# Fitting an antibody to a Neorickettsia BolA protein

How do you grip a surface where greasy and charged side chains sit side by side? On this BolA family protein from Neorickettsia, a helical face mixes valines with histidine, arginine, glutamate and lysine, next to a strand that offers backbone hydrogen bonds. A binder has to cover the nonpolar patches without stranding a charge away from water or a partner.

Our binder is an antibody Fv. All structures here are modeled, so read every effect on binding as a prediction rather than a measurement.

Target: MPVEEKEITRLLLDAFPDVDPETDMHLVDTVGDKDHYLLKIRSTSFAGKSAVERHRLVVSALGEILKGRLHSISIETKVKS

Starting antibody: VH: QVQLQESGPGLVKPSETLSLTCTVSGFSIILDSWHWVRQAPGKGLEWLGVIIYTGDADYNTPFTSRLTISVDTSKNQFSLKLSSVTAADTAVYYCARDDGFYLDHWGQGTLVTVSS VL: EIVLTQSPDFQSVTPKEKVTITCRASQSVGKNLHWYQQKPDQSPKLLIKHVSTLASGIPSRFSGSGSGTDFTLTINSLEAEDAATYYCQQSNYAQETFGQGTKLEIK

Structure prediction before any mutation:
């Protein structure tokens, strides 16, 4: 089931309010099917957290609704200083 | 819909390496994070570690010298190797899916006995 | 290391009674405190996530509450099928931990 980029973006900005969607986030529909995405995101919320912990925070922000709808999302996280 | 299944030898000799694989079906291993938890007979749950699709892992501190968790995204599997086992490592080993910091799906568990 | 201490270790209860199980963390775990139910010879099952949110398919007689370091699982009217061991779990820190468990038996 397709998931629009704006829906993903809204959830991430709600969870990570320091993120500027133009400079701190990059969300790409890699195939054009609204079902396979690449996300790069940086946030001050990731400070002091392992790569695993940062991943879990992003997945939590996407919520249960997206899990059955989104086939695949590759997530890259970075700390924002 | 999401199913996790542990597999591997049920009997391991002391000082050898315990090796288990969790096969995930109905869900891509790329999305969430993936845990190993064990339970010695008659005892409570003991968290061992977690891995994500990149191969990055966090381990329970007492196990950092003996435990390796790995992932194979092409097979939708993740694995555990625990070296230098003793009778204290006899336990049921569970794999589990982490869905936002809680473990919402668990495998059936597999008993591994460490015995001569 | 975050230690989770459950109370009681064991409780024998009559059906339809209210049951309260506590979990105390050695330091604050935020909202990342969860409860699991494990029946004999079965895998653990997620019961309550993030302190107070029931997992899918869990009966409303179960509830969770708490804040800071003190958390409570309540079974409002115990049924026979609720005989199990209950574990709290924190995932706020990289070193995740479980409580030692609380075993409930039916009188």
């Amino acid at each position: 089931m397709p998931v629009e980029e704006k829906e993903i973006t809204r959830l991430l900005l709600d969870a990570f309010p320091d993120v500027d969607p133009e400079t701190d986030m990059h969300l790409v529909d890699t195939v054009g099917d609204k079902d396979h995405y690449l996300l790069k995101i940086r946030s001050t919320s990731f400070a002091g957290k392992s790569a695993v912990e940062r991943h879990r925070l992003v997945v939590s922000a996407l919520g249960e609704i997206l899990k059955g709808r989104l086939h695949s999302i590759s997530i890259e996280t970075k700390v924002k200083s | 819909q999401v199913q996790l299944q542990e597999s591997g030898p049920g009997l391991v000799k002391p000082s050898e390496t315990l090796s288990l694989t969790c096969t995930v079906s109905g869900f891509s291993i790329i999305l969430d994070s993936w845990h190993w938890v064990r339970q010695a007979p008659g005892k409570g749950l003991e968290w061992l570690g977690v891995i994500i699709y990149t191969g990055d892992a966090d381990y329970n501190t007492p196990f950092t010298s003996r435990l390796t968790i790995s992932v194979d995204t092409s097979k939708n599997q993740f694995s555990l190797k625990l070296s230098s086992v003793t009778a204290a490592d006899t336990a049921v080993y569970y794999c589990a899916r982490d869905d936002g910091f809680y473990l919402d799906h668990w495998g059936q568990g597999t008993l591994v006995t460490v015995s001569s | 290391e975050i230690v989770l201490t459950q109370s009681p270790d064991f409780q024998s209860v009559t059906p339809k009674e209210k049951v309260t199980i506590t979990c105390r963390a050695s330091q604050s775990v935020g909202k990342n405190l969860h409860w699991y139910q494990q029946k004999p010879d079965q895998s653990p099952k997620l019961l309550i996530k993030h302190v107070s949110t029931l997992a899918s398919g869990i009966p409303s007689r179960f509830s969770g509450s708490g804040s800071g370091t003190d958390f409570t699982l309540t079974i409002n009217s115990l049924e026979a099928e609720d005989a199990a061991t209950y574990y709290c779990q924190q995932s706020n820190y990289a070193q995740e931990t479980f409580g030692q468990g609380t075993k409930l038996e039916i009188k």

Antibody residues are marked HC (heavy chain) or LC (light chain), and unmarked residues belong to the target. Numbering is sequential along each chain, with no antibody scheme applied. Each round is compared with the current lead, the best design so far.

## Round 1: HC Ile52Phe

HC Ile52, in CDR-H2, rests against the target's Val52 and His55. What's a phenylalanine here likely to do to binding?

Result: Likely diminish it. The variant has no reliable modeled pose, so its contacts are unknown. The ring may be too bulky for the space. The starting design stays.

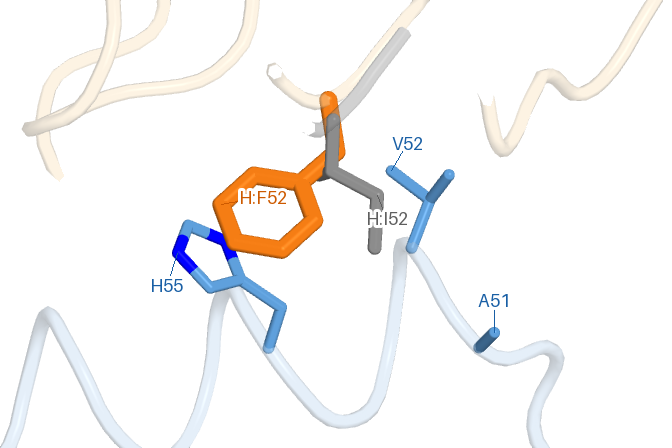
HC Ile52Phe, with the old side chain in gray, the new one in orange, and target Ala51, Val52 and His55 in blue. Each close-up shows one of several predicted models, with close polar atoms joined by dashes; some don't hold up in repeat predictions, and the text doesn't count them.

## Round 2: HC Asp58Glu

HC Asp58, in CDR-H2, hydrogen-bonds to Ser50 and touches Val52, close to the like charge of Glu53. Is glutamate better, worse or the same for binding?

Result: Predicted to be worse, so aspartate stays. The complex is too uncertain to interpret, but an extra carbon could push the carboxylate out of line with Ser50.

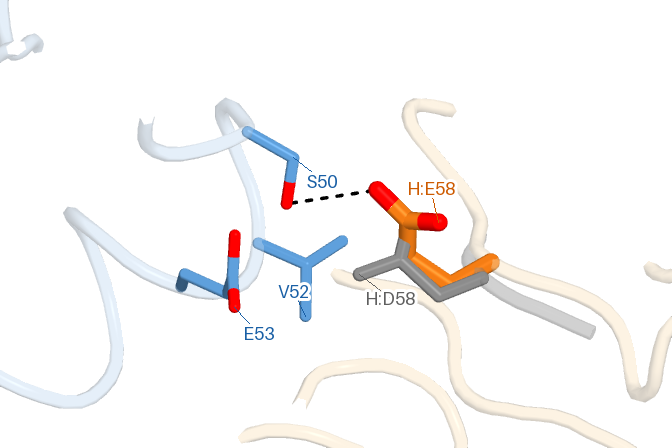
HC Asp58Glu beside target Ser50, Val52 and Glu53.

## Round 3: HC Ser33Lys

HC Ser33, in CDR-H1, sits against Arg56. If the current lead acquires a lysine here, which way does binding move?

Result: Downward, most likely. No dependable pose emerges, though a long, positive side chain could both crowd and repel the arginine. Serine is retained.

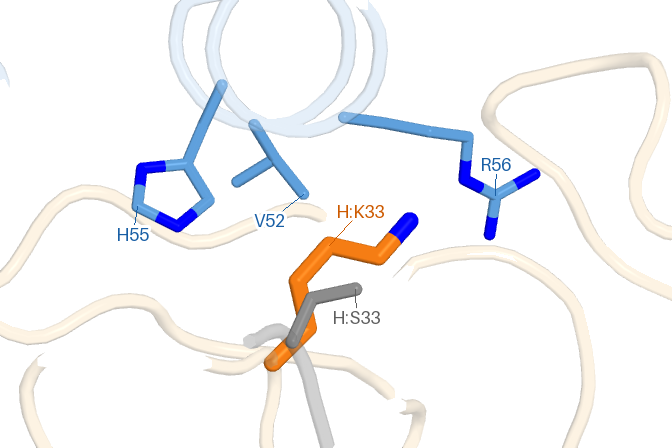
HC Ser33Lys near target Val52, His55 and Arg56.

## Round 4: HC Phe101Leu

HC Phe101, in CDR-H3, lies across Arg56, Leu57 and Ser60. Does shrinking it to leucine cost any binding?

Result: No cost is predicted; binding roughly holds. Leucine loses Leu57 but still meets Arg56 and Ser60, suggesting that the ring is dispensable. With no clear gain, the current lead keeps phenylalanine.

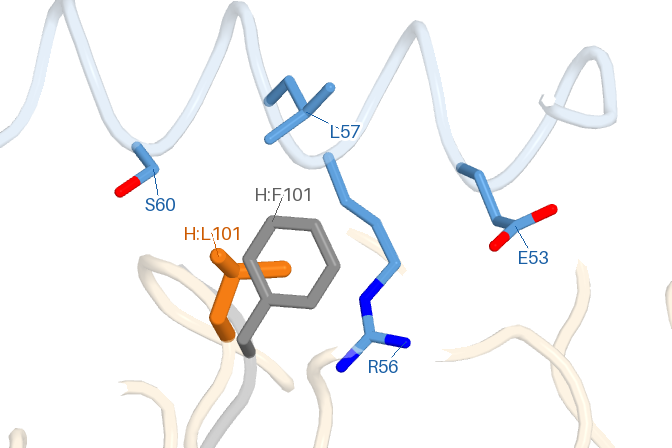
HC Phe101Leu with target Glu53, Arg56, Leu57 and Ser60.

## Round 5: HC Leu31Gln

HC Leu31, in CDR-H1, contacts Ser72 and Ile73, while its backbone hydrogen-bonds to His55. Suppose glutamine takes its place. What happens to binding?

Result: It probably weakens, and leucine stays. The new contacts cannot be assigned, but a polar amide plausibly makes a poorer neighbor for nonpolar Ile73.

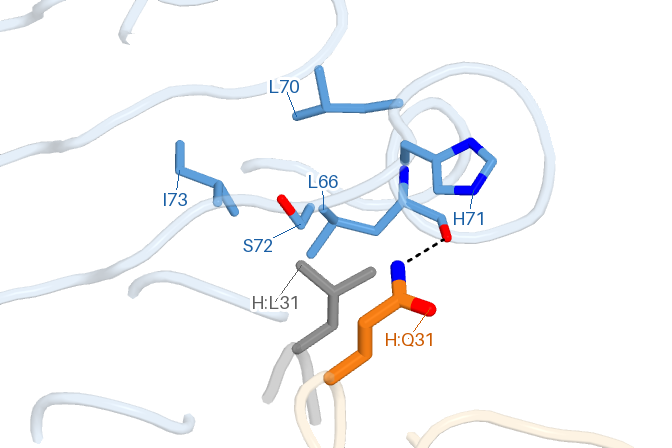
HC Leu31Gln among target Leu66, Leu70, His71, Ser72 and Ile73.

## Round 6: HC His35Thr/Ile52Leu

HC His35, in CDR-H1, only grazes Arg56, while HC Ile52 presses on Val52 and His55. What are threonine and leucine, respectively, likely to do to binding?

Result: Likely reduce it, so neither is kept. The pose is uncertain. Leucine's different branching may fit less well, but either mutation could be responsible.

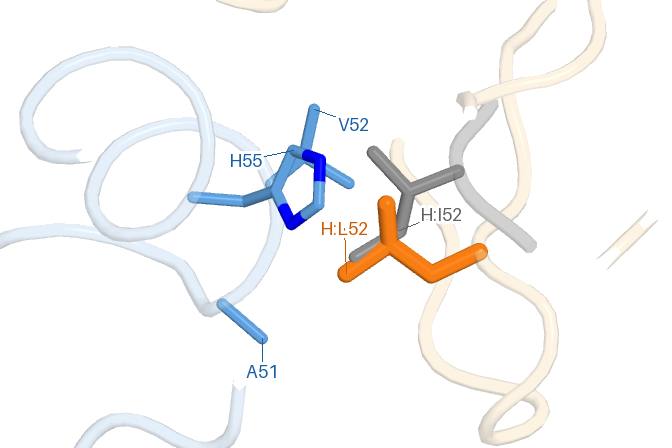
HC Ile52Leu beside target Ala51, Val52 and His55.

## Round 7: HC Asp32Ile

HC Asp32, in CDR-H1, makes only glancing contact with His55, Val59 and Lys67. Does an isoleucine variant bind better, worse or the same?

Result: Better, by prediction, and it becomes the current lead. Isoleucine settles against Val59, although HC Ser33 and HC Asp98 lose their packing with Arg56. Giving the valine a nonpolar partner probably outweighs those losses.

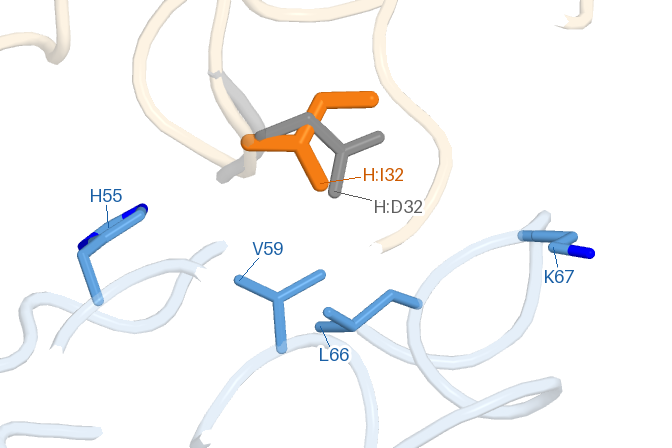
HC Asp32Ile with target His55, Val59, Leu66 and Lys67.

## Round 8: HC Asp99Gln

HC Asp99, in CDR-H3, lies against Lys67 and forms a salt bridge with it. With neutral glutamine here, which direction would binding move?

Result: Probably nowhere. Glutamine keeps the contact without the charge pairing, so the bridge may add little, as is common where water competes for the charges. The current lead is unchanged.

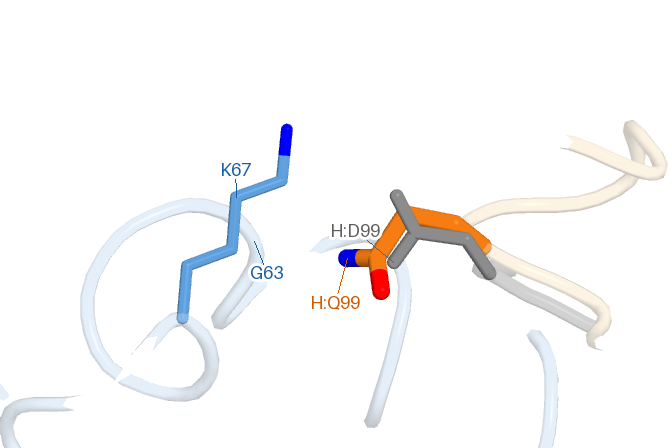
HC Asp99Gln near target Gly63 and Lys67.

## Round 9: HC Asp99Trp

HC Asp99 therefore still pairs with Lys67. Does a bulky tryptophan cost us anything in binding?

Result: No, predicted binding stays about level. Tryptophan reaches Leu66 and Lys67, and HC Asp104 picks up the salt bridge, while HC Tyr53 loses its packing with His55. These shifts may cancel out. Aspartate remains.

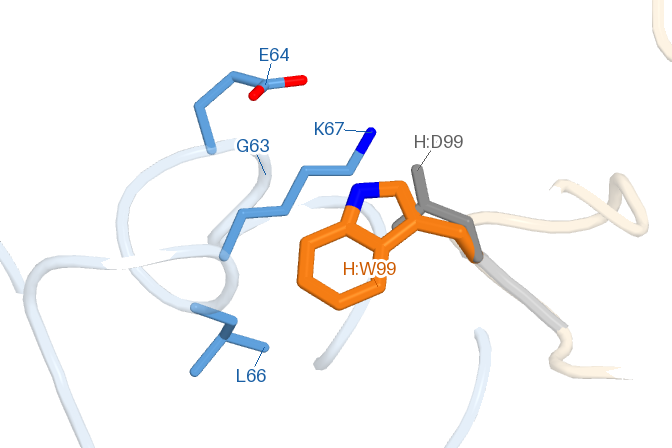
HC Asp99Trp with target Gly63, Glu64, Leu66 and Lys67.

## Round 10: HC Asp58Asn

HC Asp58 contacts Ser50 and Val52, with negative Glu53 nearby. Suppose it becomes asparagine, similar in size but uncharged. What happens to binding?

Result: It probably weakens a great deal, and the mutation is dropped. There is no trustworthy pose to explain why. Since glutamate also does worse, the position may need both aspartate's reach and its carboxylate.

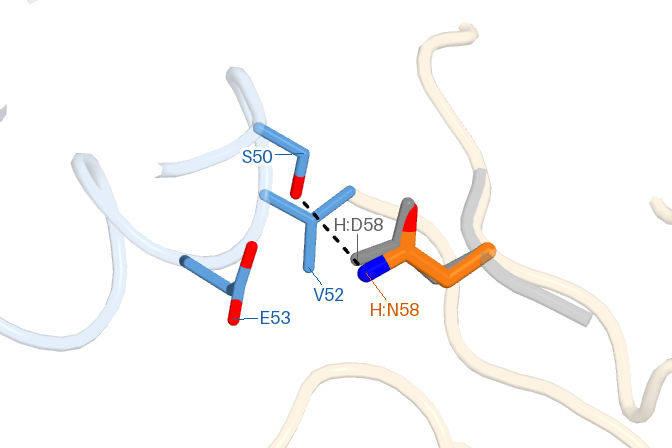
HC Asp58Asn beside target Ser50, Val52 and Glu53.

## Round 11: LC Tyr93Gly/Glu96Asp

In CDR-L3, LC Tyr93 brushes Glu53 and LC Glu96 forms a salt bridge with Arg56. What's trimming them to glycine and aspartate likely to do to binding?

Result: Likely enhance it, and both join the current lead. LC Asp96 keeps the bridge, LC Gly93 lightly touches Glu53 and Arg56, and HC Asp98 regains its packing with Arg56. The smaller residues may accommodate the arginine better, though neither can be credited alone.

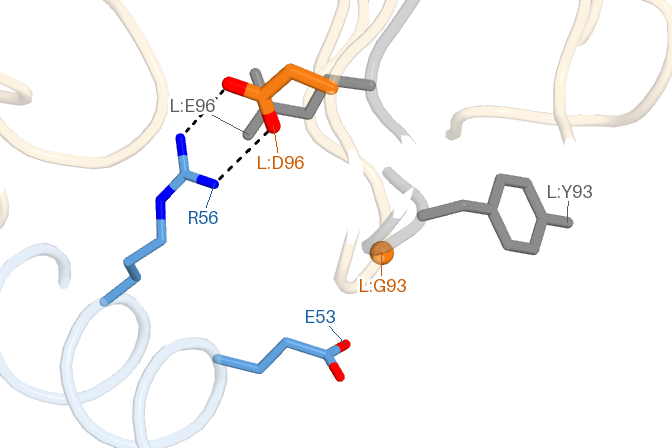
LC Tyr93Gly/Glu96Asp with target Glu53 and Arg56.

## Round 12: HC Ile32Tyr

HC Ile32 now rests on Val59. Is a tyrosine variant better, worse or the same for binding?

Result: Predicted to be better, so tyrosine is carried forward. It covers Val59 and Leu66, hydrogen-bonds to the Leu66 backbone, and bonds to His55 through its own backbone. A nonpolar ring with a polar tip seems well suited to this patch.

Nearby, the HC Gly100 backbone gains a hydrogen bond to Arg56, HC Leu31 trades His71 and Ser72 for Leu66, and HC Tyr53 loses its packing with Ser74.

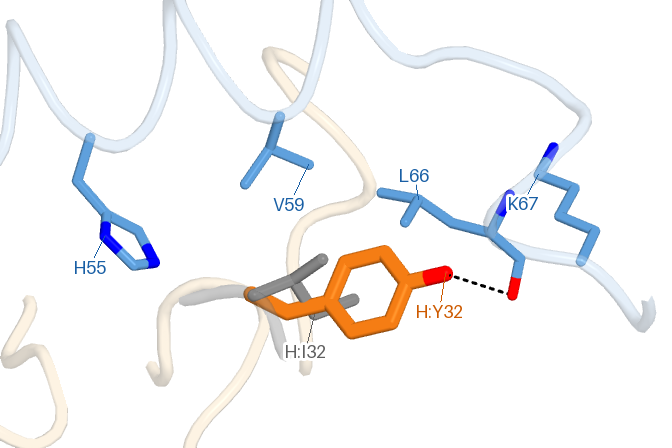
HC Ile32Tyr with target His55, Val59, Leu66 and Lys67.

## Round 13: HC Phe27Ile/LC Ala94Tyr

HC Phe27, in CDR-H1, skims Leu66, and LC Ala94, in CDR-L3, sits against Glu53. If they become isoleucine and tyrosine, which way does binding move?

Result: Downward, most likely, and both are set aside. HC Ile27 has no consistent target contact, while LC Tyr94 still meets Glu53 and adds a hydrogen bond to it from its backbone. These contacts do not readily explain the decline.

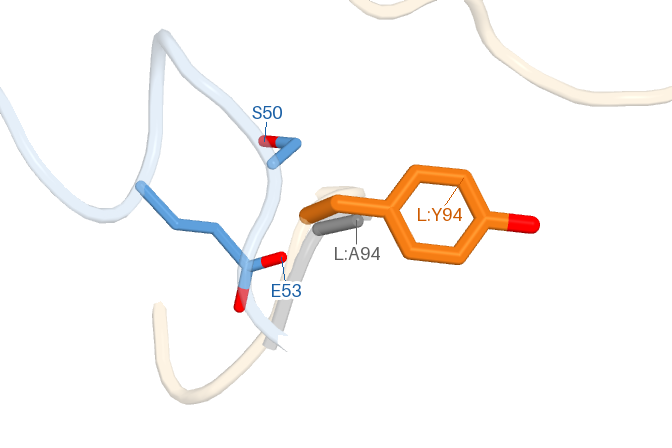
LC Ala94Tyr near target Ser50 and Glu53.

## Round 14: HC Val50Gln

HC Val50, in CDR-H2, makes a nonpolar contact with the target's Val52. Does glutamine cost us any binding?

Result: Yes, the predicted loss is large, so valine stays. Glutamine still touches Val52 and even contacts and hydrogen-bonds to Arg56. The new bond probably cannot repay the cost of squeezing a longer, polar side chain into a greasy spot.

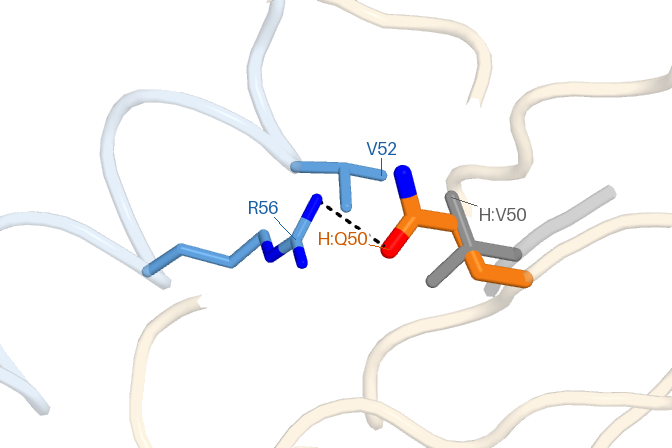
HC Val50Gln with target Val52 and Arg56.

## Round 15: HC Tyr53Asn/Asp56Ile

In CDR-H2, HC Tyr53 leans on His55 and hydrogen-bonds to the Ile75 backbone, while HC Asp56 touches Ala51. Suppose they become asparagine and isoleucine. What happens to binding?

Result: It probably weakens sharply, and neither is kept. HC Ile56 still meets Ala51, but HC Asn53 scarcely reaches His55 and loses the bond to the strand. That makes the missing tyrosine the likelier cause, though it is not tested alone.

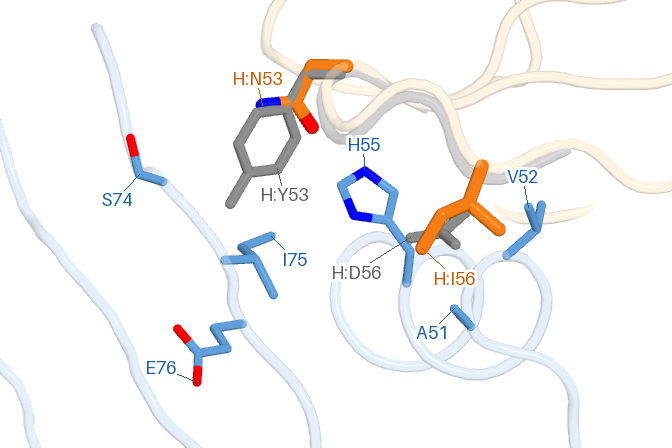
HC Tyr53Asn/Asp56Ile with target Ala51, Val52, His55, Ser74, Ile75 and Glu76.

## Round 16: HC Ile52Asn

HC Ile52 still spans the target's Val52 and His55. What's asparagine likely to do to binding?

Result: Likely diminish it greatly, so isoleucine stays. Asparagine keeps only Val52, the HC Tyr32 backbone loses its bond to His55, and HC Leu31 shifts from Leu66 to Ser72. Nonpolar packing here may help seat the neighboring loop as well.

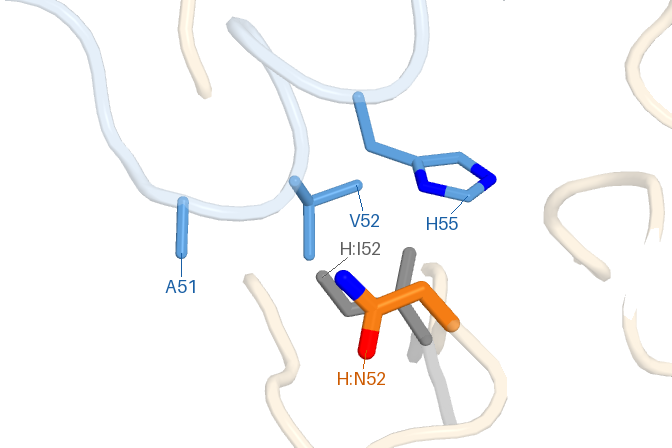
HC Ile52Asn beside target Ala51, Val52 and His55.

## Round 17: HC Ile52Trp

This time tryptophan replaces HC Ile52 at its contact with Val52 and His55. Is binding better, worse or the same?

Result: Predicted to be far worse, leaving the current lead in place. No convincing pose emerges. Taken with phenylalanine and asparagine, this suggests that the site selects for shape as well as nonpolar character.

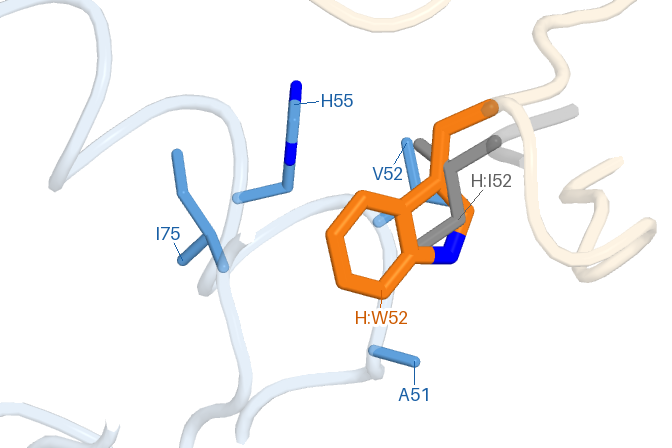
HC Ile52Trp with target Ala51, Val52, His55 and Ile75.

## Round 18: HC Phe101Leu

HC Phe101 still contacts Arg56, Leu57 and Ser60, but the antibody has changed since round 4. If the current lead acquires leucine now, which direction does binding move?

Result: Upward, most likely, and the mutation is kept. Leucine only grazes Arg56 and Ser60, so its contacts do not explain the gain. The intervening mutations may have changed how much bulk fits around Arg56, letting a once neutral swap help.

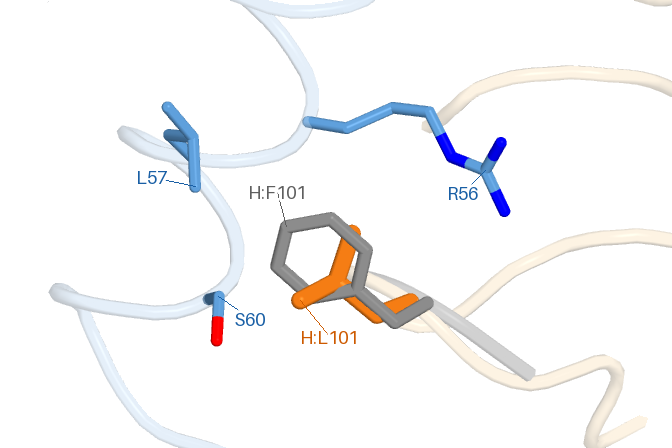
HC Phe101Leu near target Arg56, Leu57 and Ser60.

## The final design: HC Asp32Tyr/Phe101Leu and LC Tyr93Gly/Glu96Asp

The round 18 variant is the best overall. It is predicted to bind far better than the starting antibody, and its interface is modeled with confidence.

Final antibody: VH: QVQLQESGPGLVKPSETLSLTCTVSGFSIILYSWHWVRQAPGKGLEWLGVIIYTGDADYNTPFTSRLTISVDTSKNQFSLKLSSVTAADTAVYYCARDDGLYLDHWGQGTLVTVSS VL: EIVLTQSPDFQSVTPKEKVTITCRASQSVGKNLHWYQQKPDQSPKLLIKHVSTLASGIPSRFSGSGSGTDFTLTINSLEAEDAATYYCQQSNGAQDTFGQGTKLEIK

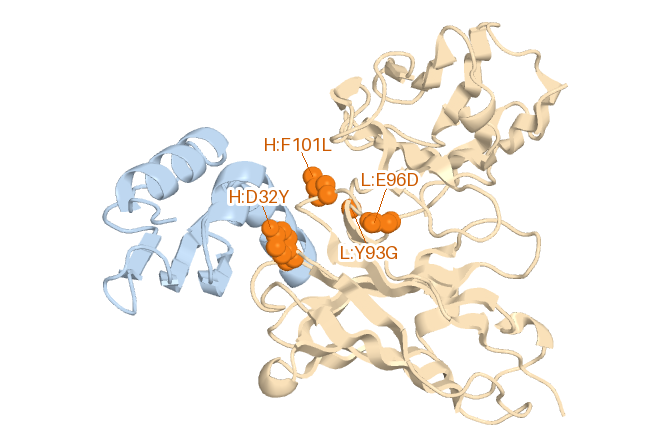
The final complex, with the target in pale blue, the antibody in pale orange, and side chains that differ from the start as orange spheres.

## What this target wants from a binder

Around the target's Val52 and His55, the predictions favor compact, branched, nonpolar side chains: HC Val50 and HC Ile52. HC Leu31 supplies similar cover for Ile73. They also favor tyrosines, with HC Tyr32 over Val59 and, on less direct evidence, HC Tyr53 reaching from His55 to the Ile75 backbone. The contacts between HC Tyr32 and Leu66 are not evident in the final model, so Val59 looks like its steadier partner.

Among polar contacts, the favored design uses short acids. HC Asp58 hydrogen-bonds to Ser50, while HC Asp98 and LC Asp96 pair with Arg56, helped by the HC Gly100 backbone. Modestly sized neighbors accompany them: HC Ser33, LC Gly93 and, in this background, HC Leu101. The bridge from HC Asp99 to Lys67 appears replaceable.

The predictions argue against aromatic bulk at HC 52, polar amides at HC 31, 50 or 52, lysine at HC 33, and lengthening or neutralizing HC Asp58. They favor matching each patch in shape and polarity over simply adding hydrogen bonds.